The target is a 4Fe-4S ferredoxin-type domain-containing protein from Eubacteriales.

Target sequence: MQDYIFATITGQVVFDYERCRQCEGKPCVASCPAGVLKLEGDVPVLAMDAEQVRKGKCTECLACELECHFQGAGGLKIELPIPGLDALMGVK

Starting nanobody, numbered sequentially along the chain: QVQLQESGGGLVQAGGSLRLSCAVSGIHGHPDLDYWYRQAPGKQRELVAIININGHSAYADSAKGRFTISRDNTKNTVYLQMDNLKPEDTAVYYCNAHWNHRHYWGQGTQVTVSS

Co-folded model of the target and the binder:
Amino acid sequence: MQDYIFATITGQVVFDYERCRQCEGKPCVASCPAGVLKLEGDVPVLAMDAEQVRKGKCTECLACELECHFQGAGGLKIELPIPGLDALMGVK
Amino acid sequence: QVQLQESGGGLVQAGGSLRLSCAVSGIHGHPDLDYWYRQAPGKQRELVAIININGHSAYADSAKGRFTISRDNTKNTVYLQMDNLKPEDTAVYYCNAHWNHRHYWGQGTQVTVSS
Repeated sequence: MQDYIFATITGQVVFDYERCRQCEGKPCVASCPAGVLKLEGDVPVLAMDAEQVRKGKCTECLACELECHFQGAGGLKIELPIPGLDALMGVK
Repeated sequence: QVQLQESGGGLVQAGGSLRLSCAVSGIHGHPDLDYWYRQAPGKQRELVAIININGHSAYADSAKGRFTISRDNTKNTVYLQMDNLKPEDTAVYYCNAHWNHRHYWGQGTQVTVSS
């Protein structure tokens, strides 16, 4: 279930907030080198204007998704135009 | 100009090892994401491994347990250590970097594993 989506230059970031509410630590927030995420209650949200993120504040480095996958509950997915990425990350 | 140069390919017997390198030049800082593809003759490109700026990595099932991706930030160089090589690993290996919202490819390095 997709509860929140924001655009990046080449793709988008998608959150399943049901999974995010089950996530302890929210490692996605601290992992972002550009600081584009913050906590709002039990879920991550943008820490800045969505237009800034769409124009490139998010560098598309996958840090938040990888931390979410390895240390979180898997509620964050990044969709980028990289052939084979979804299969490698186990995303459907 | 951003340039990626692969090296370290060659001919090796099955069971052997190779270490591929990908040197990145022409950027400020480090790539946000580095990854390796491979392409065997007549086949589609296969994503083999990724490593991000935080050092986390992920692997295709065909590479797990045998290949290790790593990065040396002092040299802006990404490595693919390939152990227990098999003939089916024969392919041209390409490094790729994501930096400044663009993807850059190297020219490829040939890996040939003889039985």

Nothing here has been measured: all structures and effects on binding are model predictions.

The first mutant is N52->H in the nanobody's CDR2, where the asparagine rests against L66 on a target helix. Predicted affinity falls, and the starting design remains the template. The model cannot place the mutant reliably on the target, perhaps because a ring needs more room than the site offers.

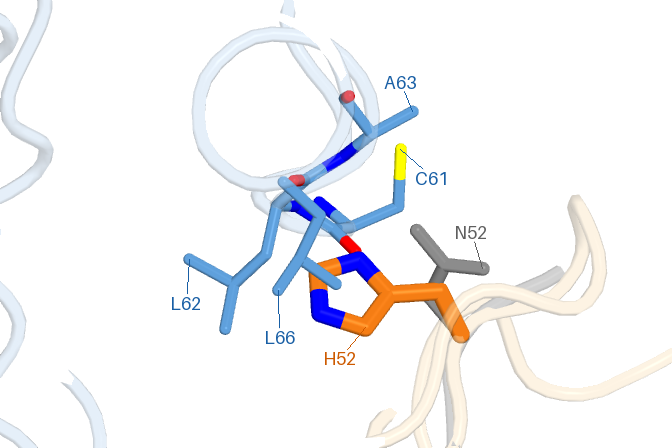
N52->H overlaid on the template's pose near target C61, L62, A63 and L66, with the old side chain gray, the new one orange and target residues blue. Here and below, any dashes link polar atoms that lie close in one sampled model; the text goes by what most predictions agree on, which may be fewer bonds.

S57->A changes a CDR2 serine that only grazes target F70. Predicted affinity holds steady, and the mutation is not kept. Alanine is just as peripheral, so the hydroxyl appears to contribute little.

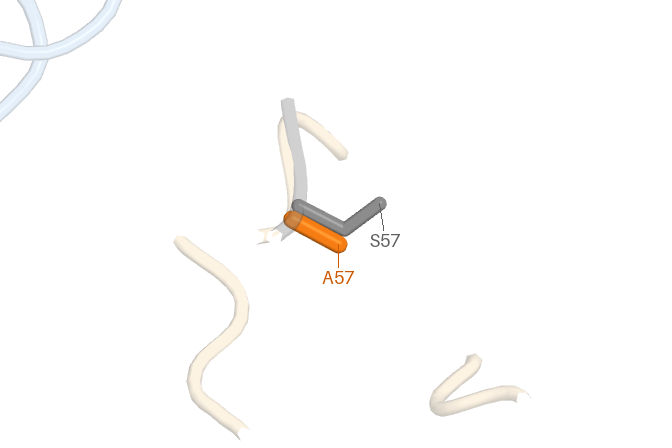
S57->A, with no target residue close enough to be drawn.

In CDR3, H101->G removes a histidine that lies against target I9, G56 and T59 and hydrogen-bonds to the G56 backbone. Predicted affinity hardly moves, and the template stays. Glycine only brushes target I9 and T10, which suggests that the histidine's contacts are dispensable.

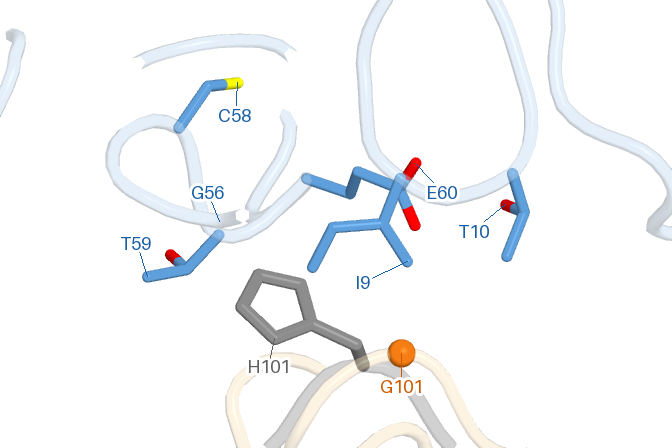
H101->G beside target I9, T10, G56 and T59.

H56->R and Y59->T come together in CDR2. The histidine touches target L66 and F70 and hydrogen-bonds to E67, while the tyrosine skims L88. Predicted affinity rises, and this mutant becomes the template. Arginine keeps both hydrophobic contacts and forms a salt bridge with E67, and binder A58 now reaches F70. Threonine stays marginal. Arginine's long stem and positive tip suit a greasy patch beside an acid, though this pair alone cannot separate the two mutations.

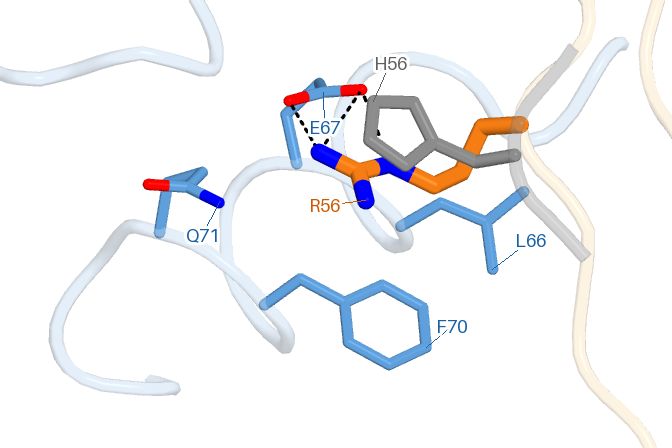
H56->R among target L66, E67, F70 and Q71.

N54->Q lengthens a CDR2 side chain that hydrogen-bonds to the backbone of target S31. With predicted affinity about the same, it is set aside. Glutamine loses the bond and sits loosely near S31 and A63, so that bond seems to matter little.

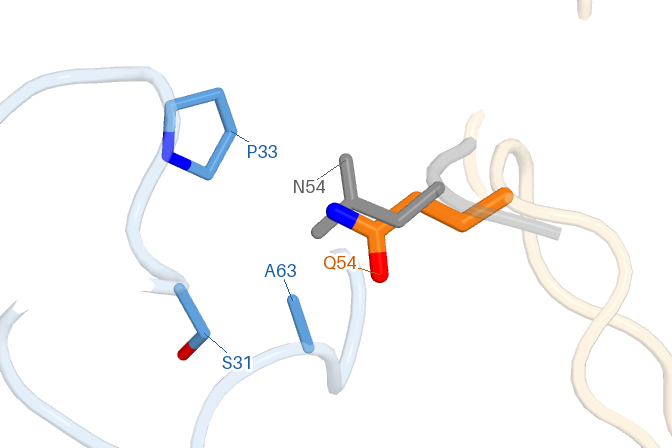
N54->Q near target S31, P33 and A63.

The next mutant combines I50->D and R56->I in CDR2. The isoleucine lies on target L66 and L88, and the arginine contacts L66, F70 and E67. Predicted affinity falls sharply, and no dependable binding pose emerges. Putting a charge against leucines and removing the salt bridge could each be costly, and their shares are unknown.

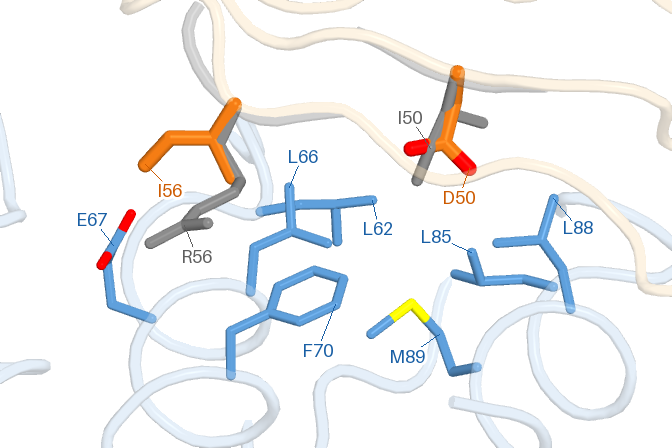
I50->D and R56->I overlaid on the template's pose near target L66, E67, F70 and L88.

D32->N is paired with N54->Y. The CDR1 aspartate hydrogen-bonds to target T59 and touches C61 in the same loop, and the CDR2 asparagine bonds to the S31 backbone. Predicted affinity is essentially unchanged, and neither is kept. N32 bonds to the backbone of target T59 and still touches C61, while Y54 leans on P33 and A63. Position 32 apparently can do without its charge, although opposing effects could cancel.

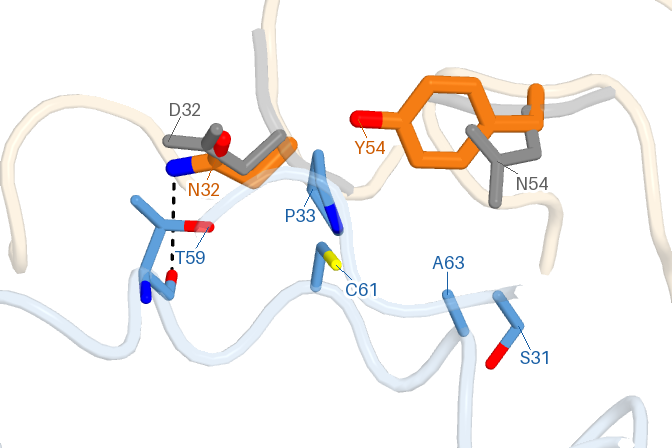
D32->N and N54->Y with target S31, P33, T59, C61 and A63.

T59->Y restores the nanobody's original tyrosine in CDR2, where threonine makes only glancing contact with target L88. Predicted affinity stays level, so the template retains threonine. Tyrosine is equally remote from L88. This reversal points to R56 as the source of the earlier gain.

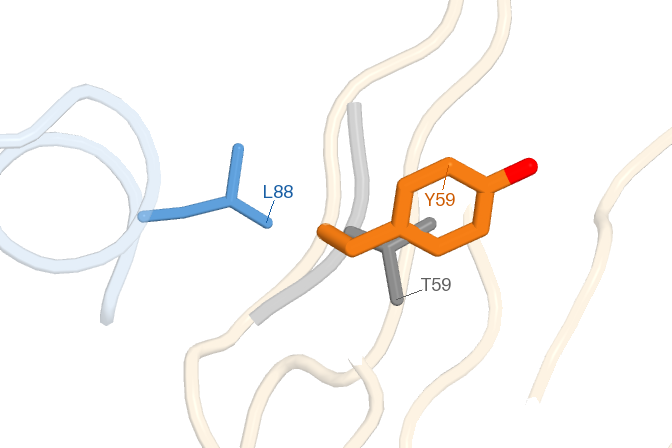
T59->Y beside target L88.

N52->Y puts a large aromatic ring in place of the CDR2 asparagine that meets target L66. There is a steep fall in predicted affinity. As with histidine, the model finds no convincing pose, which fits a cramped site.

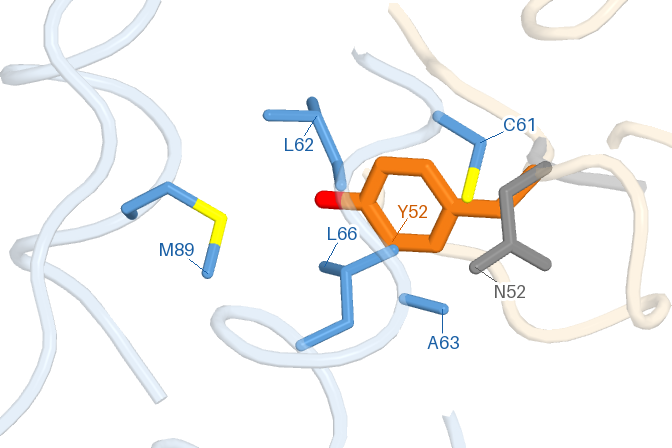
N52->Y overlaid on the template's pose near target C61, L62, A63, L66 and M89.

N52->Q keeps the amide at that same L66 contact and adds one methylene. Predicted affinity again falls steeply, and the pose is uncertain. All three replacements are larger than asparagine, so size and exact geometry probably matter more here than polarity alone.

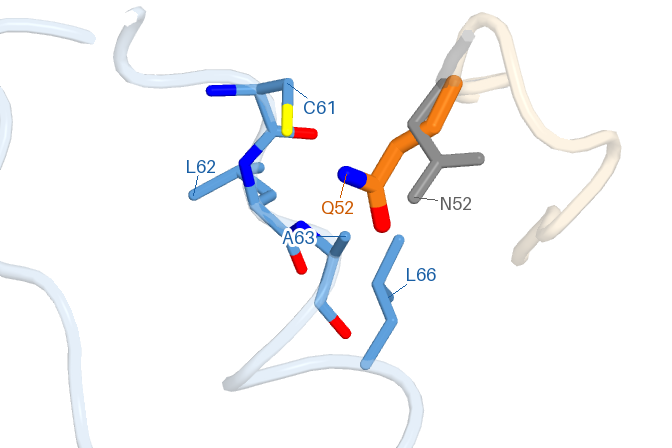
N52->Q overlaid on the template's pose near target C61, L62, A63 and L66.

L33->V shortens a CDR1 residue that sits on target L62. Predicted affinity rises, making this the new template. Valine touches both C61 and L62, and binder N52 gains a hydrogen bond to the C61 backbone, although framework Y37 loses its hold on target P83. The smaller side chain may let the nanobody settle closer to the C61 loop.

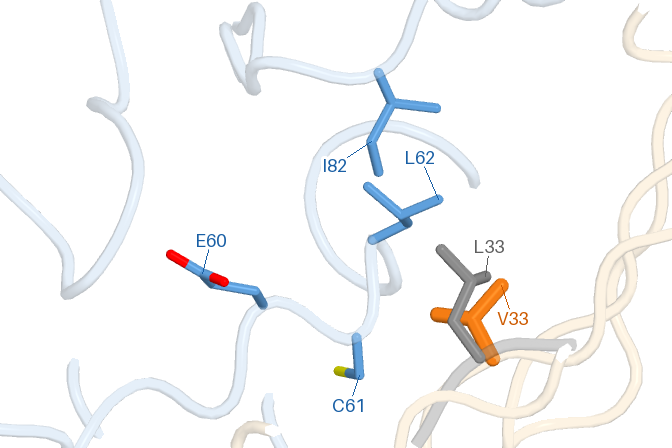
L33->V with target E60, C61, L62 and I82.

Y35->S and S57->L alter a CDR1 tyrosine lying against target I82 and the CDR2 serine at the fringe of F70. Predicted affinity falls, and both are dropped. S35 makes no lasting contact, L57 stays peripheral, and framework L47 loses touch with target L85. Loss of the ring's hydrophobic surface is the likelier cause, though it is not isolated.

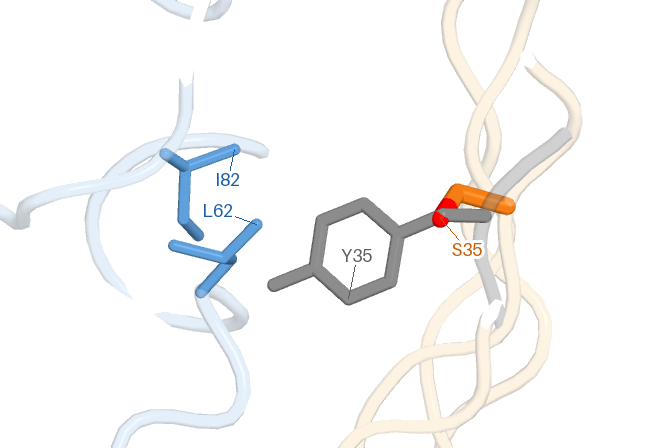
Y35->S near target L62 and I82.

D32->Y and Y35->G both lie in CDR1, replacing the aspartate at target T59 and C61 and the tyrosine at I82. The fall in predicted affinity is large. Y32 loses the hydrogen bond and only skims its former partners, while G35 has no stable contact. Two footholds probably weaken at once.

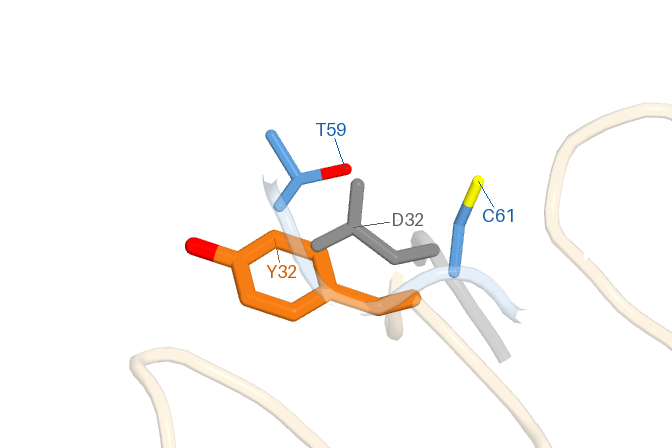
D32->Y beside target T59 and C61.

I53->M changes a CDR2 contact with target C61, and H98->F changes a CDR3 residue that by now only brushes target T59 and E60. Predicted affinity falls. Methionine reaches P33 as well as C61, and phenylalanine lies against E60. These added contacts do not explain the loss, though a nonpolar ring may be a poor neighbour for a carboxylate.

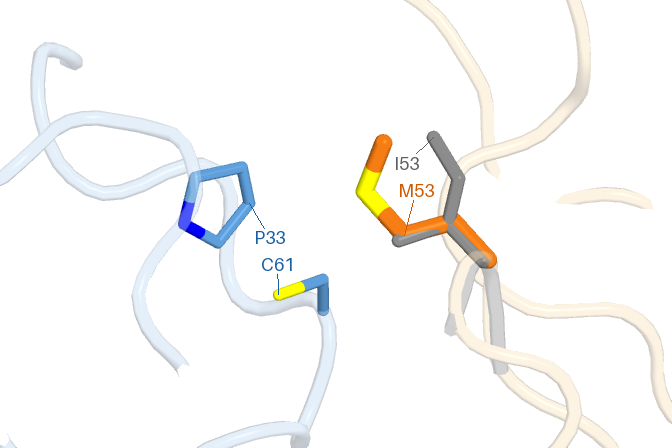
I53->M with target P33 and C61.

H98->Y, made alone, replaces the same CDR3 histidine at the edge of target T59 and E60. Predicted affinity shows no clear change, and the template keeps histidine. Tyrosine rests on E60 and hydrogen-bonds to it, so a ring with a polar tip seems acceptable without offering an advantage.

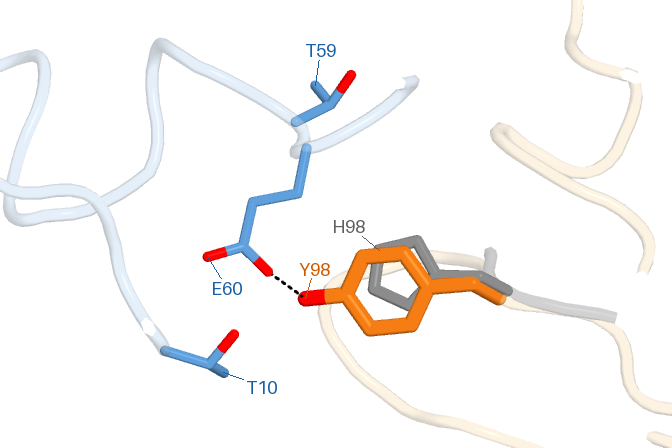
H98->Y near target T10, T59 and E60.

A58->M extends a CDR2 alanine that touches target L88. Predicted affinity rises, and the mutant takes over as template. Methionine reaches H69, F70, L88 and M89, and binder Y37 regains its hydrogen bond to the P83 backbone. The flexible, nonpolar side chain probably fills space between two helical stretches that alanine leaves open.

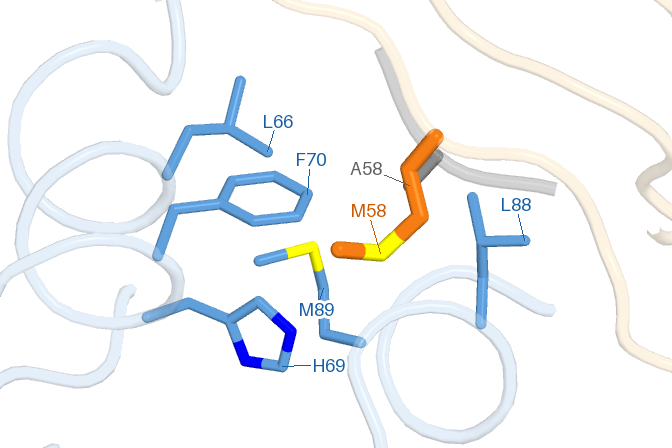
A58->M among target L66, H69, F70, L88 and M89.

V33->T and Y35->I change the CDR1 residues that contact target C61 and L62, and I82, respectively. Predicted affinity falls. Threonine keeps valine's contacts, but isoleucine scarcely reaches I82, and binder N52 loses its backbone bond. Either the hydroxyl in a nonpolar setting or the missing ring could be responsible.

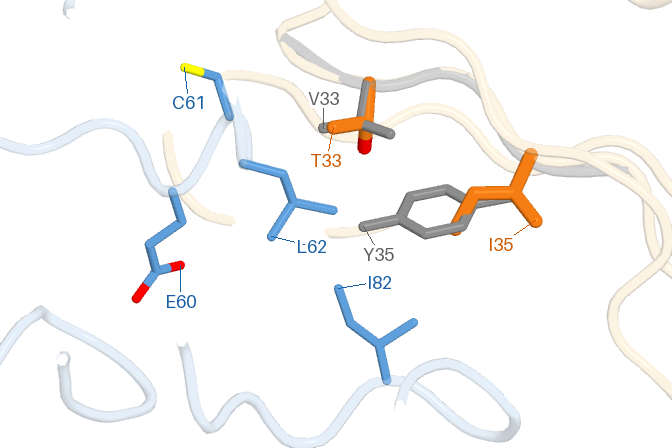
V33->T and Y35->I with target E60, C61, L62 and I82.

D32->G strips away the CDR1 side chain that bonds to target T59 and touches C61. The result is a fall in predicted affinity. Glycine only grazes C61, and binder N52, I53 and N54 each lose an interaction too. The aspartate may therefore help seat the neighbouring CDR2 as well as supply its own bond.

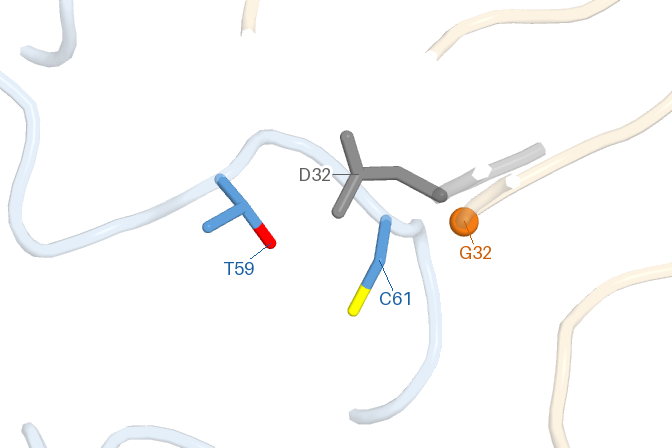
D32->G beside target T59 and C61.

T59->S trims the nanobody's CDR2 threonine at the margin of target L88. Predicted affinity is much as before, and threonine stays. Serine is just as marginal, consistent with a tolerant position.

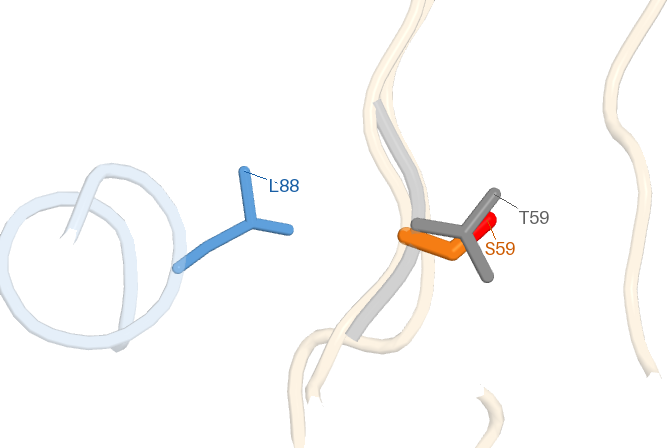
T59->S beside target L88.

The best design overall carries L33->V, H56->R, A58->M and Y59->T. Its predicted affinity is far above that of the starting nanobody, and the model is confident in its interface.

Final sequence: QVQLQESGGGLVQAGGSLRLSCAVSGIHGHPDVDYWYRQAPGKQRELVAIININGRSMTADSAKGRFTISRDNTKNTVYLQMDNLKPEDTAVYYCNAHWNHRHYWGQGTQVTVSS

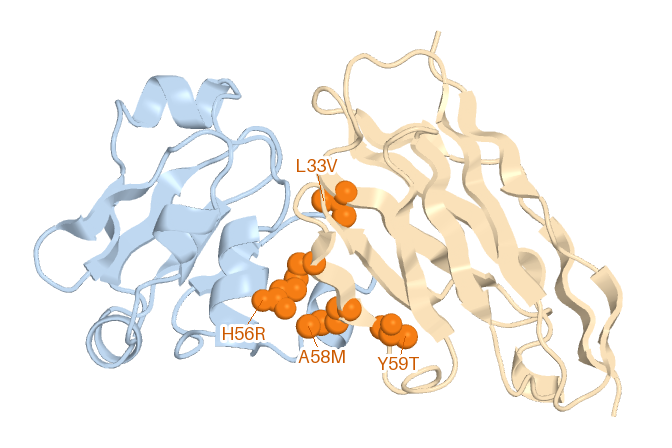
The whole final complex, with the target pale blue, the binder pale orange and side chains that differ from the start as orange spheres.

The predictions favor a binder that covers two neighbouring parts of this target. On the helical surface formed by L66, F70, L85, L88 and M89, they favor a long nonpolar side chain at binder position 58 and an arginine at 56 that can pair with target E67, alongside the hydrophobic L47 and I50. At the target loop from T59 to L62, they favor compact residues: a small hydrogen-bonding side chain at 32, valine at 33 and asparagine at 52. Tyrosine at 35, against target I82, looks worth keeping, although it is only ever replaced alongside another mutation.

Binder positions 54, 57, 59 and 101 appear tolerant, and extra contacts at 98 bring no predicted gain. The changes to avoid are a larger residue at 52, glycine at 32 and, on the less direct evidence of double mutants, a smaller residue at 35, a charge at 50 or loss of the salt bridge at 56.